The target is the ENTH domain of Epsin-2 from Saccharomyces cerevisiae.

Target sequence: NMMKGYSSTQVLVRDATANDSRTPSIDTLDDLAQRSYDSVDFFEIMDMLDKRLNDKGKYWRHVAKSLTVLDYLVRFGSENCVLWCRENFYVIKTLREFRHENESGFDEGQIIRVKAKELVSLLNDEERLREER

Starting minibinder sequence: RRRRRRRGGDDDDDERLVARLIRAYIKLRPQLDLPRGDPAMRGYSRELKDVLKNGDPAERRELIAAFNETIAEAQRANQ

Backbone model:
Amino acid sequence: NMMKGYSSTQVLVRDATANDSRTPSIDTLDDLAQRSYDSVDFFEIMDMLDKRLNDKGKYWRHVAKSLTVLDYLVRFGSENCVLWCRENFYVIKTLREFRHENESGFDEGQIIRVKAKELVSLLNDEERLREER
Amino acid sequence: RRRRRRRGGDDDDDERLVARLIRAYIKLRPQLDLPRGDPAMRGYSRELKDVLKNGDPAERRELIAAFNETIAEAQRANQ
Repeated sequence: NMMKGYSSTQVLVRDATANDSRTPSIDTLDDLAQRSYDSVDFFEIMDMLDKRLNDKGKYWRHVAKSLTVLDYLVRFGSENCVLWCRENFYVIKTLREFRHENESGFDEGQIIRVKAKELVSLLNDEERLREER
Repeated sequence: RRRRRRRGGDDDDDERLVARLIRAYIKLRPQLDLPRGDPAMRGYSRELKDVLKNGDPAERRELIAAFNETIAEAQRANQ
């Protein structure tokens, strides 16, 4: 690995939320969910997601993909993932108002707003969340 | 007086301390109101990672206590 100090978990979550057109695979999401049960891995995953959820503008894919990963982790990862989302609920709620259009005027922020709304809905419905876990 | 100290082979207590430490950090992080690039944030992250990976029970308890005190101070400042 050319990046000093980066663990395999840090590389995995960075890849899953990369600024490109790829969609994180189910295998990658499952791997992240399994890793979320380890304390160091959990921290490394959430540290990256925290950073990328706060990205703006042209890095909207960082935000969109981080929401995708969070949604998966809330359903299939460690209970700490649920706690993290609840303690950072304001950040997720704010993303329901995320705005970004590309140079052609396409609304690239819409997918972020949809994903944020869906995650907020899931987190607010404790009975549904318990059933899906 | 009886003193708490680390004992080899007490994996259940260690796991509970790790869980408490992670939960304390999760609750602390939103209270810090620091930019991502702030050197203090890098310090918190590095210390937490080291204590999670290499720390003994006493070190974990100390960090939990420090995190909880910081949370309490932040909550009082928001009153």

All structures and binding outcomes here are computed predictions, not laboratory measurements.

## Step 1

Q: Binder Arg36, in a loop, rests against target Lys51. Binder Lys49, in helix 2, lies against target Phe43 and forms a salt bridge with Glu44. Would p.Arg36His with p.Lys49Leu be a step backward?

A: Yes, predicted binding worsens greatly, and no reliable bound arrangement emerges. Leucine cannot pair with the negative charge of target Glu44, which may contribute, but the two effects cannot be separated. The starting design stays.

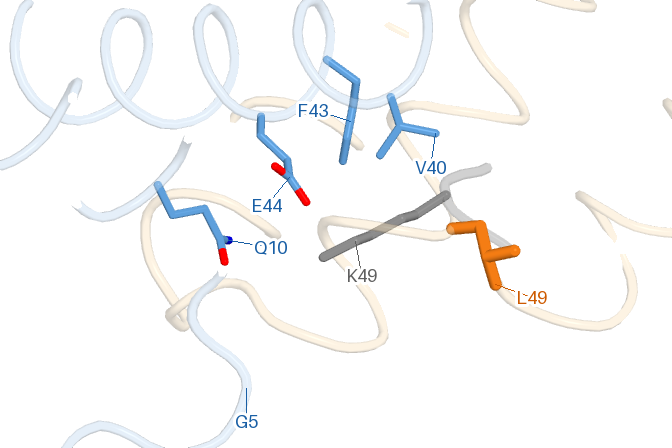
p.Lys49Leu, overlaid on the earlier pose near target Phe43 and Glu44, with the old side chain gray, the new one orange and target residues blue. Throughout, dashed lines are the polar contacts of just the one model drawn; the text counts only contacts that most of the models share.

## Step 2

Q: In binder helix 1, Ile26 nestles against target Phe42, Leu83, Trp84 and Glu87, and Lys27 touches Glu87. Do p.Ile26Val and p.Lys27Arg give better predicted affinity than the starting design has?

A: No, poorer predicted affinity, with an uncertain placement on the target. Both substitutions are conservative, and there are no dependable contacts to explain the loss. The pair is dropped.

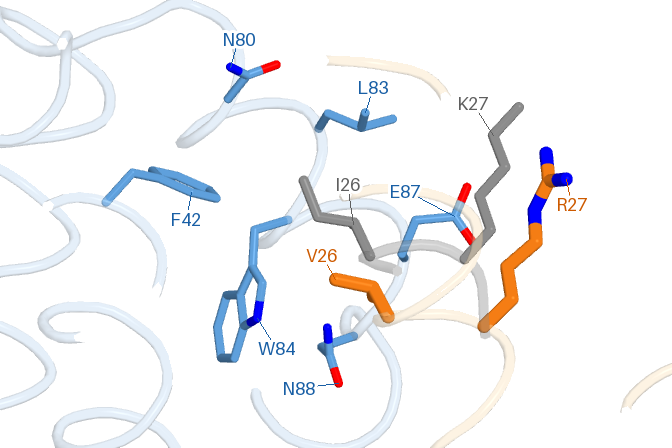
p.Ile26Val and p.Lys27Arg beside target Phe42, Leu83, Trp84 and Glu87.

## Step 3

Q: Binder Asp13 has no stable target contact, Arg36 meets target Lys51, and Lys53 in helix 2 only grazes target Val40. What would you expect from p.Asp13Glu, p.Arg36His and p.Lys53Arg?

A: Expect stronger binding, probably. Glu13 stays out of the interface. His36 hydrogen-bonds to target Asp47 and Asp50 and sits against Asp50 and Lys51. Arg53 lies on target Val40 and forms a salt bridge with Glu44. Histidine may ease repulsion from target Lys51, while arginine's longer reach may help at 53. All three carry forward in the best design so far.

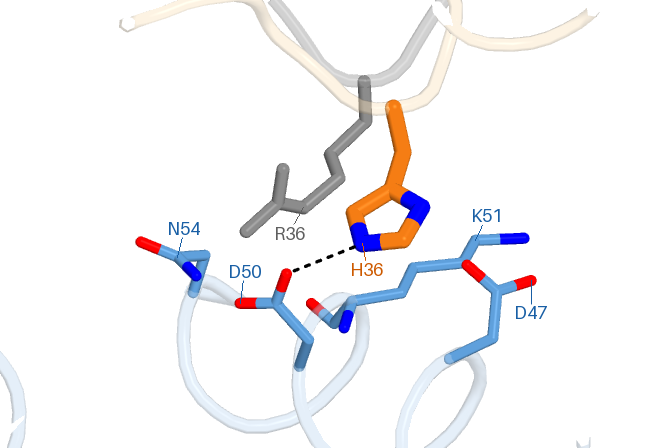
p.Arg36His beside target Asp47, Asp50 and Lys51.

## Step 4

Q: In binder helix 1, Ile22 contacts target Ser39 and Phe42, and Ile26 contacts Phe42, Leu83, Trp84 and Glu87. Would p.Ile22Leu with p.Ile26Ala set the binder back?

A: Yes, modelled binding worsens sharply, with no trustworthy pose. Alanine may be too small to cover this largely hydrophobic patch, and leucine branches differently from isoleucine, so either could spoil the fit. Neither is kept.

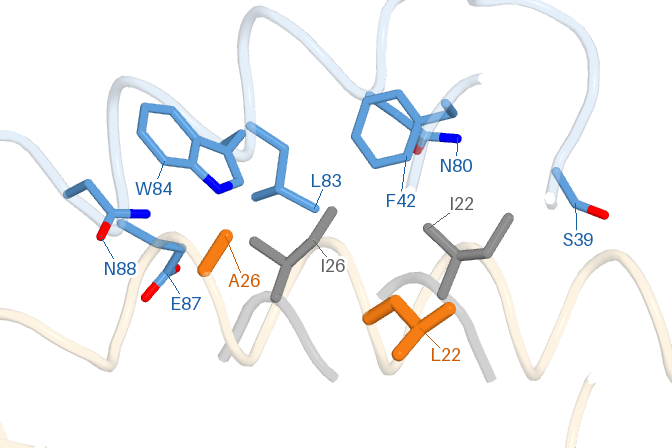
p.Ile22Leu and p.Ile26Ala, overlaid on the earlier pose near target Phe42, Leu83 and Trp84.

## Step 5

Q: Binder Ile22 touches target Ser39 and Phe42, His36 engages target Asp47, Asp50 and Lys51, and Thr70 in helix 3 has no lasting contact. Do p.Ile22Arg, p.His36Glu and p.Thr70Ala improve predicted affinity over the best design so far?

A: No, far poorer predicted affinity, and the binder finds no convincing position. Arginine would bring charge to a hydrophobic surface, and glutamate would face the target's aspartates. Both are plausible penalties, and the set is discarded.

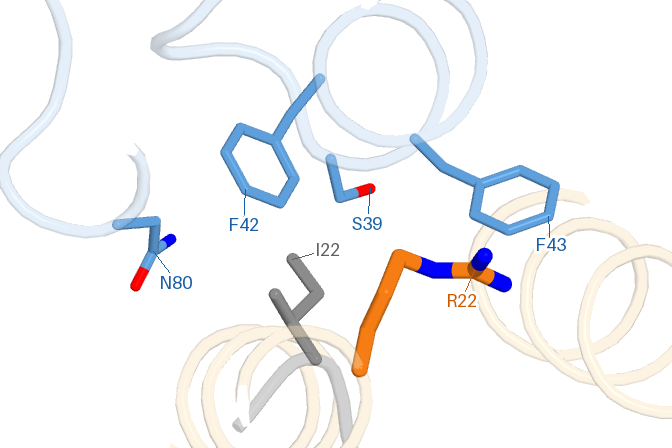
p.Ile22Arg, overlaid on the earlier pose near target Ser39, Phe42 and Phe43.

## Step 6

Q: Binder Arg29, in helix 1, forms a salt bridge with target Asp50. Binder Lys49 forms one with target Glu44 and touches Phe43. What would you expect from p.Arg29Glu and p.Lys49Glu?

A: Expect much weaker binding. The prediction settles on no clear complex, probably because each reversal turns an attraction to a target carboxylate into repulsion. Both are rejected.

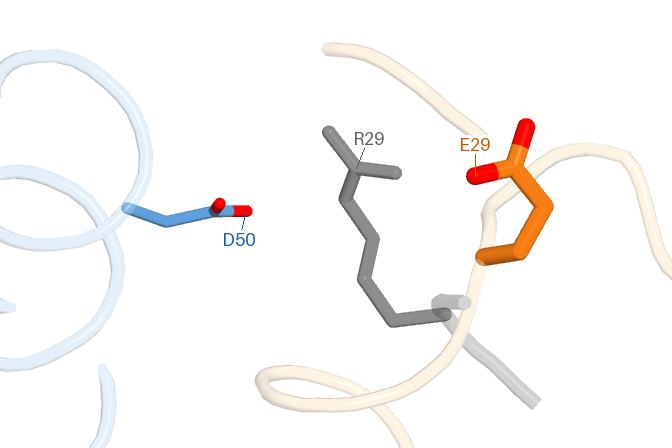
p.Arg29Glu, overlaid on the earlier pose near target Asp50.

## Step 7

Q: Binder Ile22 lies on target Ser39 and Phe42, Arg29 pairs with target Asp50, and Asn54 in helix 2 has no steady partner. Would p.Ile22Asn, p.Arg29Gln and p.Asn54Ala be a step backward?

A: Yes, predicted binding falls steeply, leaving the docking uncertain. Polar asparagine is likely a poor substitute against an aromatic ring, and neutral glutamine cannot form a salt bridge. Their shares of the loss are unknown, and nothing is retained.

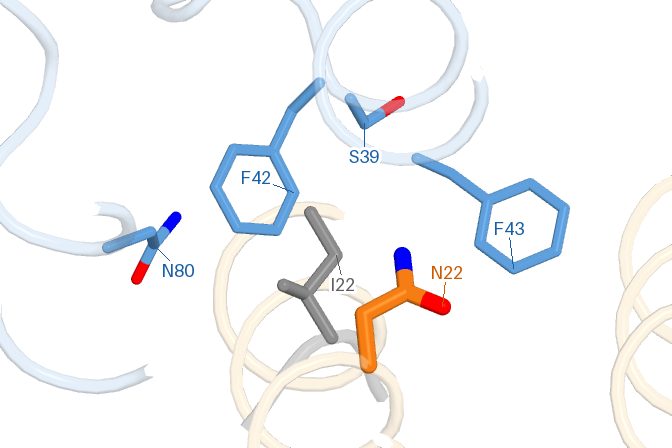
p.Ile22Asn, overlaid on the earlier pose near target Ser39 and Phe42.

## Step 8

Q: Binder Ile22 meets target Ser39 and Phe42, and Lys27 rests on target Glu87. Do p.Ile22Arg and p.Lys27Arg raise predicted affinity above that of the best design so far?

A: No, predicted affinity is far poorer, without a credible pose. Position 27 keeps its charge, so suspicion falls on Arg22. Every variant replacing Ile22 has fared badly, though always with other substitutions present. The step 3 design stays.

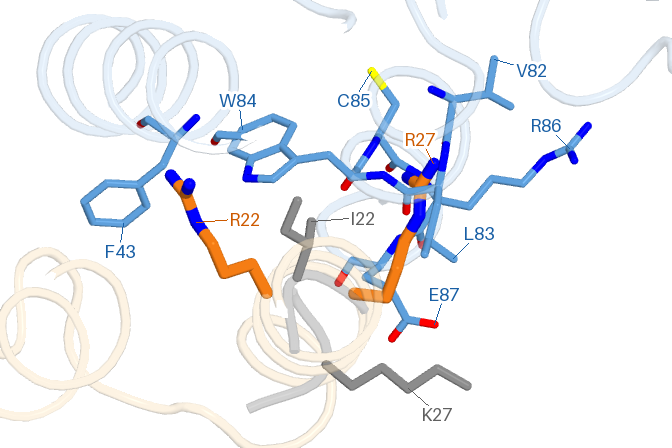
p.Ile22Arg and p.Lys27Arg, overlaid on the earlier pose near target Phe43, Leu83, Trp84 and Glu87.

## Step 9

Q: Binder Ile26 contacts target Phe42, Leu83, Trp84 and Glu87. Binder Pro30, in helix 1, touches target Glu87, and Ser45, in helix 2, touches target Phe43. What would you expect from p.Ile26Leu, p.Pro30Met and p.Ser45Glu?

A: Expect weaker binding, likely, with no dependable arrangement. Glutamate may suit the ring of target Phe43 and its acidic neighbours poorly, or the new shapes at 26 and 30 may not fit. All three are dropped.

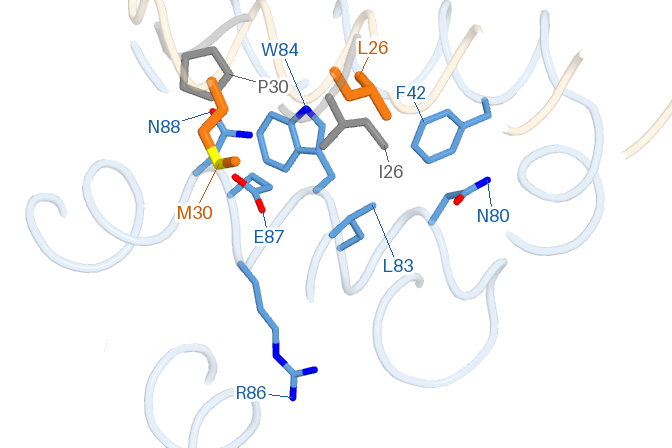
p.Ile26Leu and p.Pro30Met, overlaid on the earlier pose near target Leu83, Trp84 and Glu87.

## Step 10

Q: Binder Ile26 sits against target Phe42, Leu83, Trp84 and Glu87, and Ser45 against target Phe43. Would p.Ile26Val with p.Ser45Met be a step backward?

A: No, a predicted step forward. Val26 keeps the old partners and adds target Phe43, which Met45 also touches, now joined by binder Ile22 and Leu52. Binder Lys49 leaves that ring to lie along target Glu44, and His36 loses its hydrogen bond to target Asp47. Fuller hydrophobic cover of Phe43 probably outweighs that loss. Valine accompanied a decline in step 2, so context seems to matter. Both substitutions carry forward.

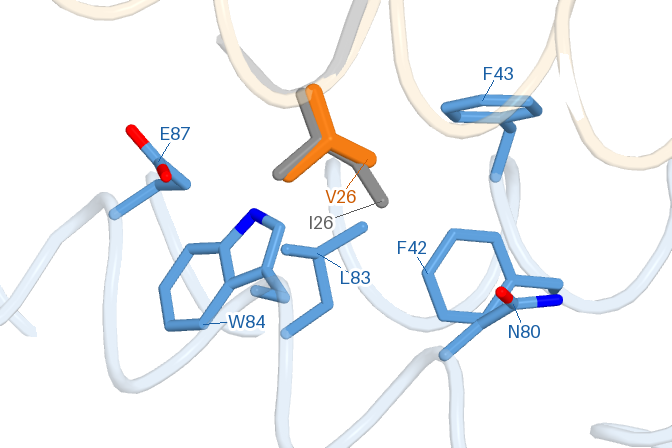
p.Ile26Val beside target Phe42, Phe43, Leu83, Trp84 and Glu87.

## Step 11

Q: Binder Lys27 and Pro30 both lean on target Glu87. Do p.Lys27Arg and p.Pro30Gln give better predicted affinity than the best design so far has?

A: Yes, far better predicted affinity. Arg27 forms a salt bridge with target Glu87, and Gln30 hydrogen-bonds to that residue's backbone, which proline cannot do. Binder Ile22 leaves target Ser39 and gains Leu83 and Trp84, Val18 reaches target Ser39, and Val26 loses target Phe42 and Phe43. Gripping Glu87 may seat helix 1 better. Arg27 was in losing variants earlier, so its value may depend on its neighbours. Both are kept.

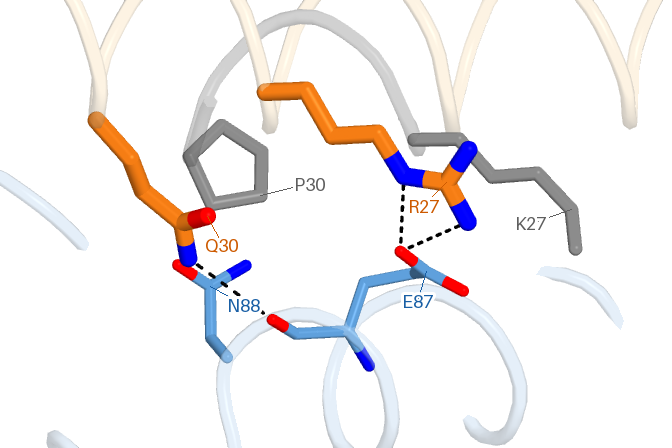
p.Lys27Arg and p.Pro30Gln beside target Glu87 and Asn88.

## Step 12

Q: Neither binder Met41, in helix 2, nor Pro57, in helix 3, holds a steady target contact. What would you expect from p.Met41Trp and p.Pro57Leu?

A: Expect weaker binding, likely. Neither new residue engages the target. Binder Val26 picks up target Trp84 and Asn88, but His36 loses its hydrogen bond to target Asp50. Bulky tryptophan might disturb the nearby binder loop indirectly. The pair is discarded.

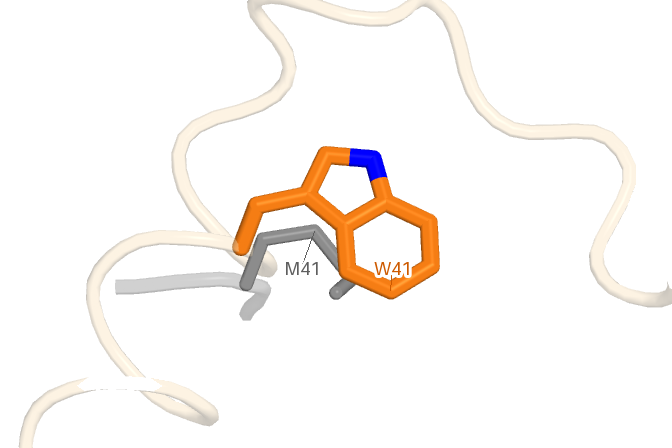
p.Met41Trp, with no target residue close enough to draw.

## Step 13

Q: Binder Arg4, in the N-terminal loop, has no stable contact, while Arg23 in helix 1 lies against target Leu83 and Glu87. Would p.Arg4Ser with p.Arg23Lys set the binder back?

A: Yes, predicted binding worsens greatly. Ser4 makes no steady contact either. Lys23 leaves target Leu83 and forms a salt bridge with Glu87, while binder Arg27 loses its own. This exchange hardly explains so large a drop. Neither is kept.

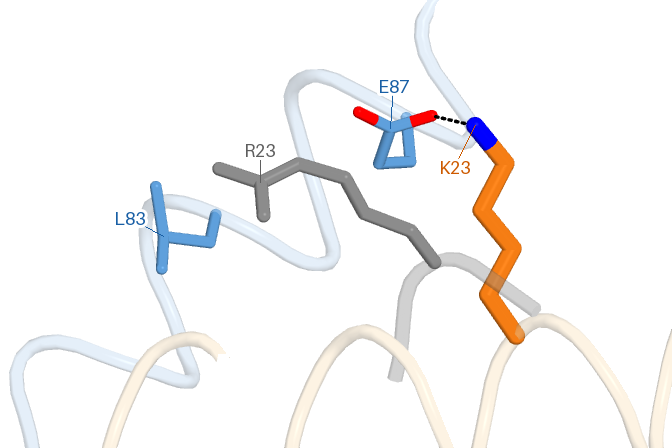
p.Arg23Lys beside target Leu83 and Glu87.

## Step 14

Q: Binder Arg23 touches target Leu83 and Glu87. Binder Lys49 lies along target Val40 and Glu44, forming a salt bridge with the latter. Do p.Arg23Lys and p.Lys49Leu improve predicted affinity?

A: No, poorer predicted affinity, and the binder shifts. Lys23 keeps only target Leu83, and Leu49 touches target Phe43 and Glu44 without a salt bridge. Binder Glu15 gains a backbone hydrogen bond to target Asn80, and Val18 meets target Phe42 and Phe43. However, binder Tyr25 loses target Phe43 and Asp47, and Arg27 loses its bridge to target Glu87. As in step 1, the charge at 49 may help anchor the pose. Both are rejected.

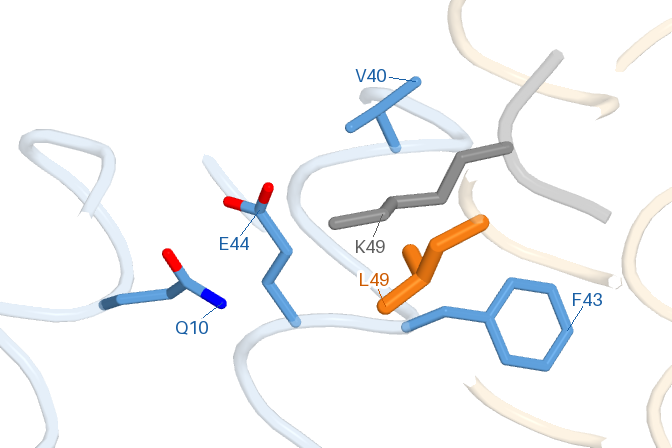
p.Lys49Leu beside target Val40, Phe43 and Glu44.

## Step 15

Q: Binder Arg29 forms salt bridges with target Asp47 and Asp50. Binder Tyr44 (helix 2) and Glu62 (helix 3) lack lasting contacts. What would you expect from p.Arg29Lys, p.Tyr44Leu and p.Glu62Ala?

A: Expect weaker binding, likely. Lys29 preserves the bridges, and Leu44 and Ala62 stay off the target, so the contacts offer no explanation. Arginine's broader charged tip may suit the aspartates better, or the binder's own packing may suffer. The set is dropped.

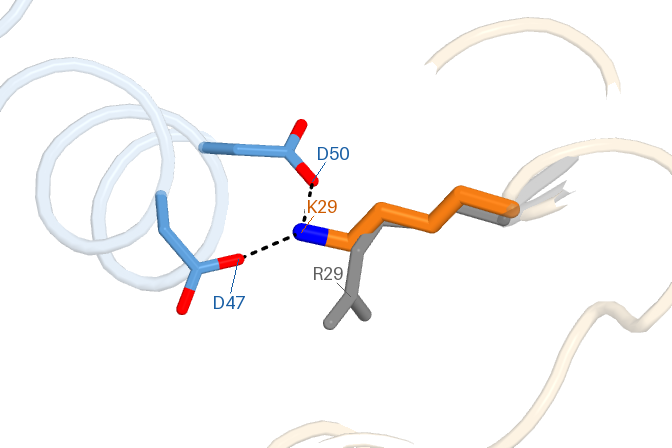
p.Arg29Lys beside target Asp47 and Asp50.

## Step 16

Q: Binder Arg23 rests on target Leu83 and Glu87, while Met41 and Glu59 (helix 3) have no steady target partners. Would p.Arg23Lys, p.Met41Trp and p.Glu59Asp be a step backward?

A: Yes, modelled binding worsens. Lys23 keeps the same partners, and Trp41 and Asp59 gain none. Binder His36 loses its hydrogen bond to target Asp50, and Arg53 its bridge to target Glu44. The His36 bond also vanished in step 12, which hints at Trp41 as a shared cause. None is retained.

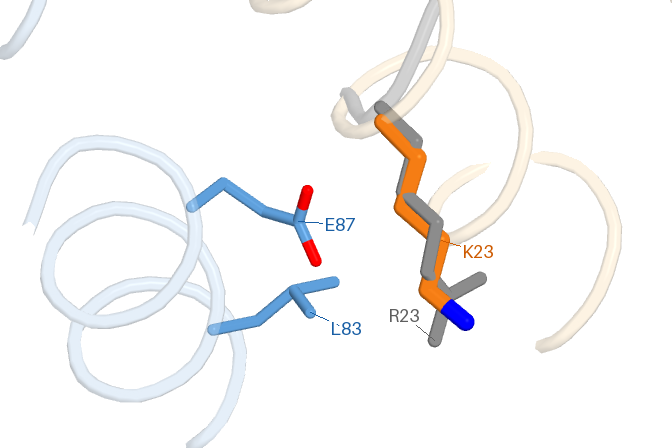
p.Arg23Lys near target Leu83 and Glu87.

## Step 17

Q: Binder Arg27 and Lys49 form salt bridges with target Glu87 and Glu44, respectively. Binder His36 hydrogen-bonds to target Asp50 and the backbone of Lys51. Do p.Arg27Ile, p.His36Phe and p.Lys49Glu give better predicted affinity?

A: No, far poorer predicted affinity, with no reliable complex. Isoleucine and phenylalanine side chains cannot make those polar bonds, and glutamate probably repels target Glu44. All three are discarded.

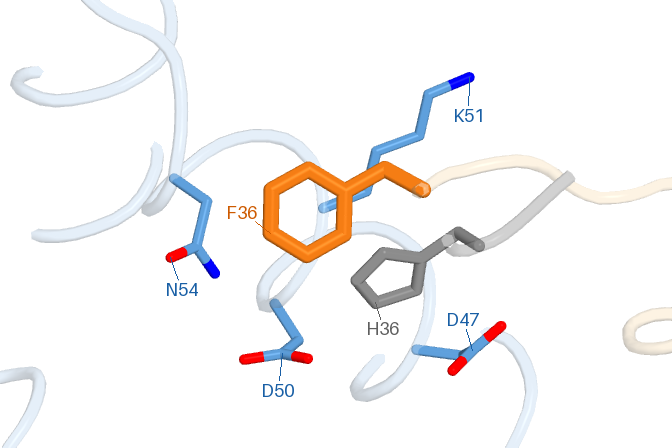
p.His36Phe, overlaid on the earlier pose near target Asp47, Asp50 and Lys51.

## Step 18

Q: Binder Arg23 contacts target Leu83 and Glu87, and Pro57 has no stable target contact. What would you expect from p.Arg23Lys and p.Pro57Leu?

A: Expect roughly unchanged binding. Lys23 keeps the same partners, and Leu57 stays clear of the target. Lysine thus seems tolerable at 23, suggesting that the losses in steps 13, 14 and 16 depend on the accompanying substitutions. The best design so far stays.

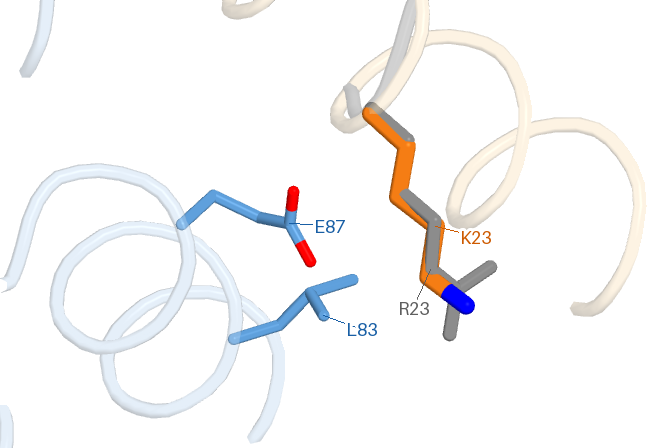
p.Arg23Lys alongside target Leu83 and Glu87.

## The best design

The step 11 design is the overall best, with a confidently modelled interface and far better predicted binding than the start. It carries p.Asp13Glu, p.Ile26Val, p.Lys27Arg, p.Pro30Gln, p.Arg36His, p.Ser45Met and p.Lys53Arg.

Final sequence: RRRRRRRGGDDDEDERLVARLIRAYVRLRQQLDLPHGDPAMRGYMRELKDVLRNGDPAERRELIAAFNETIAEAQRANQ

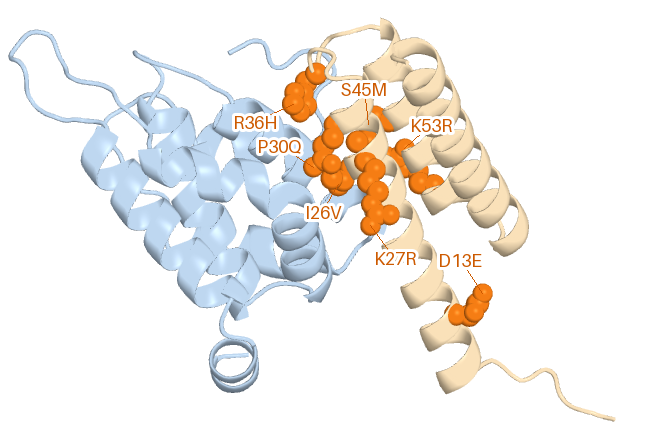
The final complex, with the target pale blue, the binder pale orange and side chains that differ from the start as orange spheres.

## What this target wants

The predictions favor a hydrophobic centre bordered by positive charges and hydrogen-bond donors, although no substitution is tested alone. At the centre, binder Ile22 covers target Phe42, Phe43, Leu83 and Trp84, with compact Val26 beside it. Binder Tyr25, Met45, Leu48 and Leu52 surround target Phe43.

At the acidic border, they favor binder Arg27 for target Glu87, Arg29 for target Asp47 and Asp50, and Lys49 and Arg53 for target Glu44. Binder Gln30 and His36 supply hydrogen bonds near target Glu87 and Asp50, respectively, and position 23 appears to accept arginine or lysine.

They disfavor designs that replace binder Ile22, shrink position 26 to alanine, place acids at 29, 36, 45 or 49, or trade the border's polar groups for hydrophobic ones. Variants with tryptophan at binder position 41 also lose predicted binding, so even sites away from the target deserve care.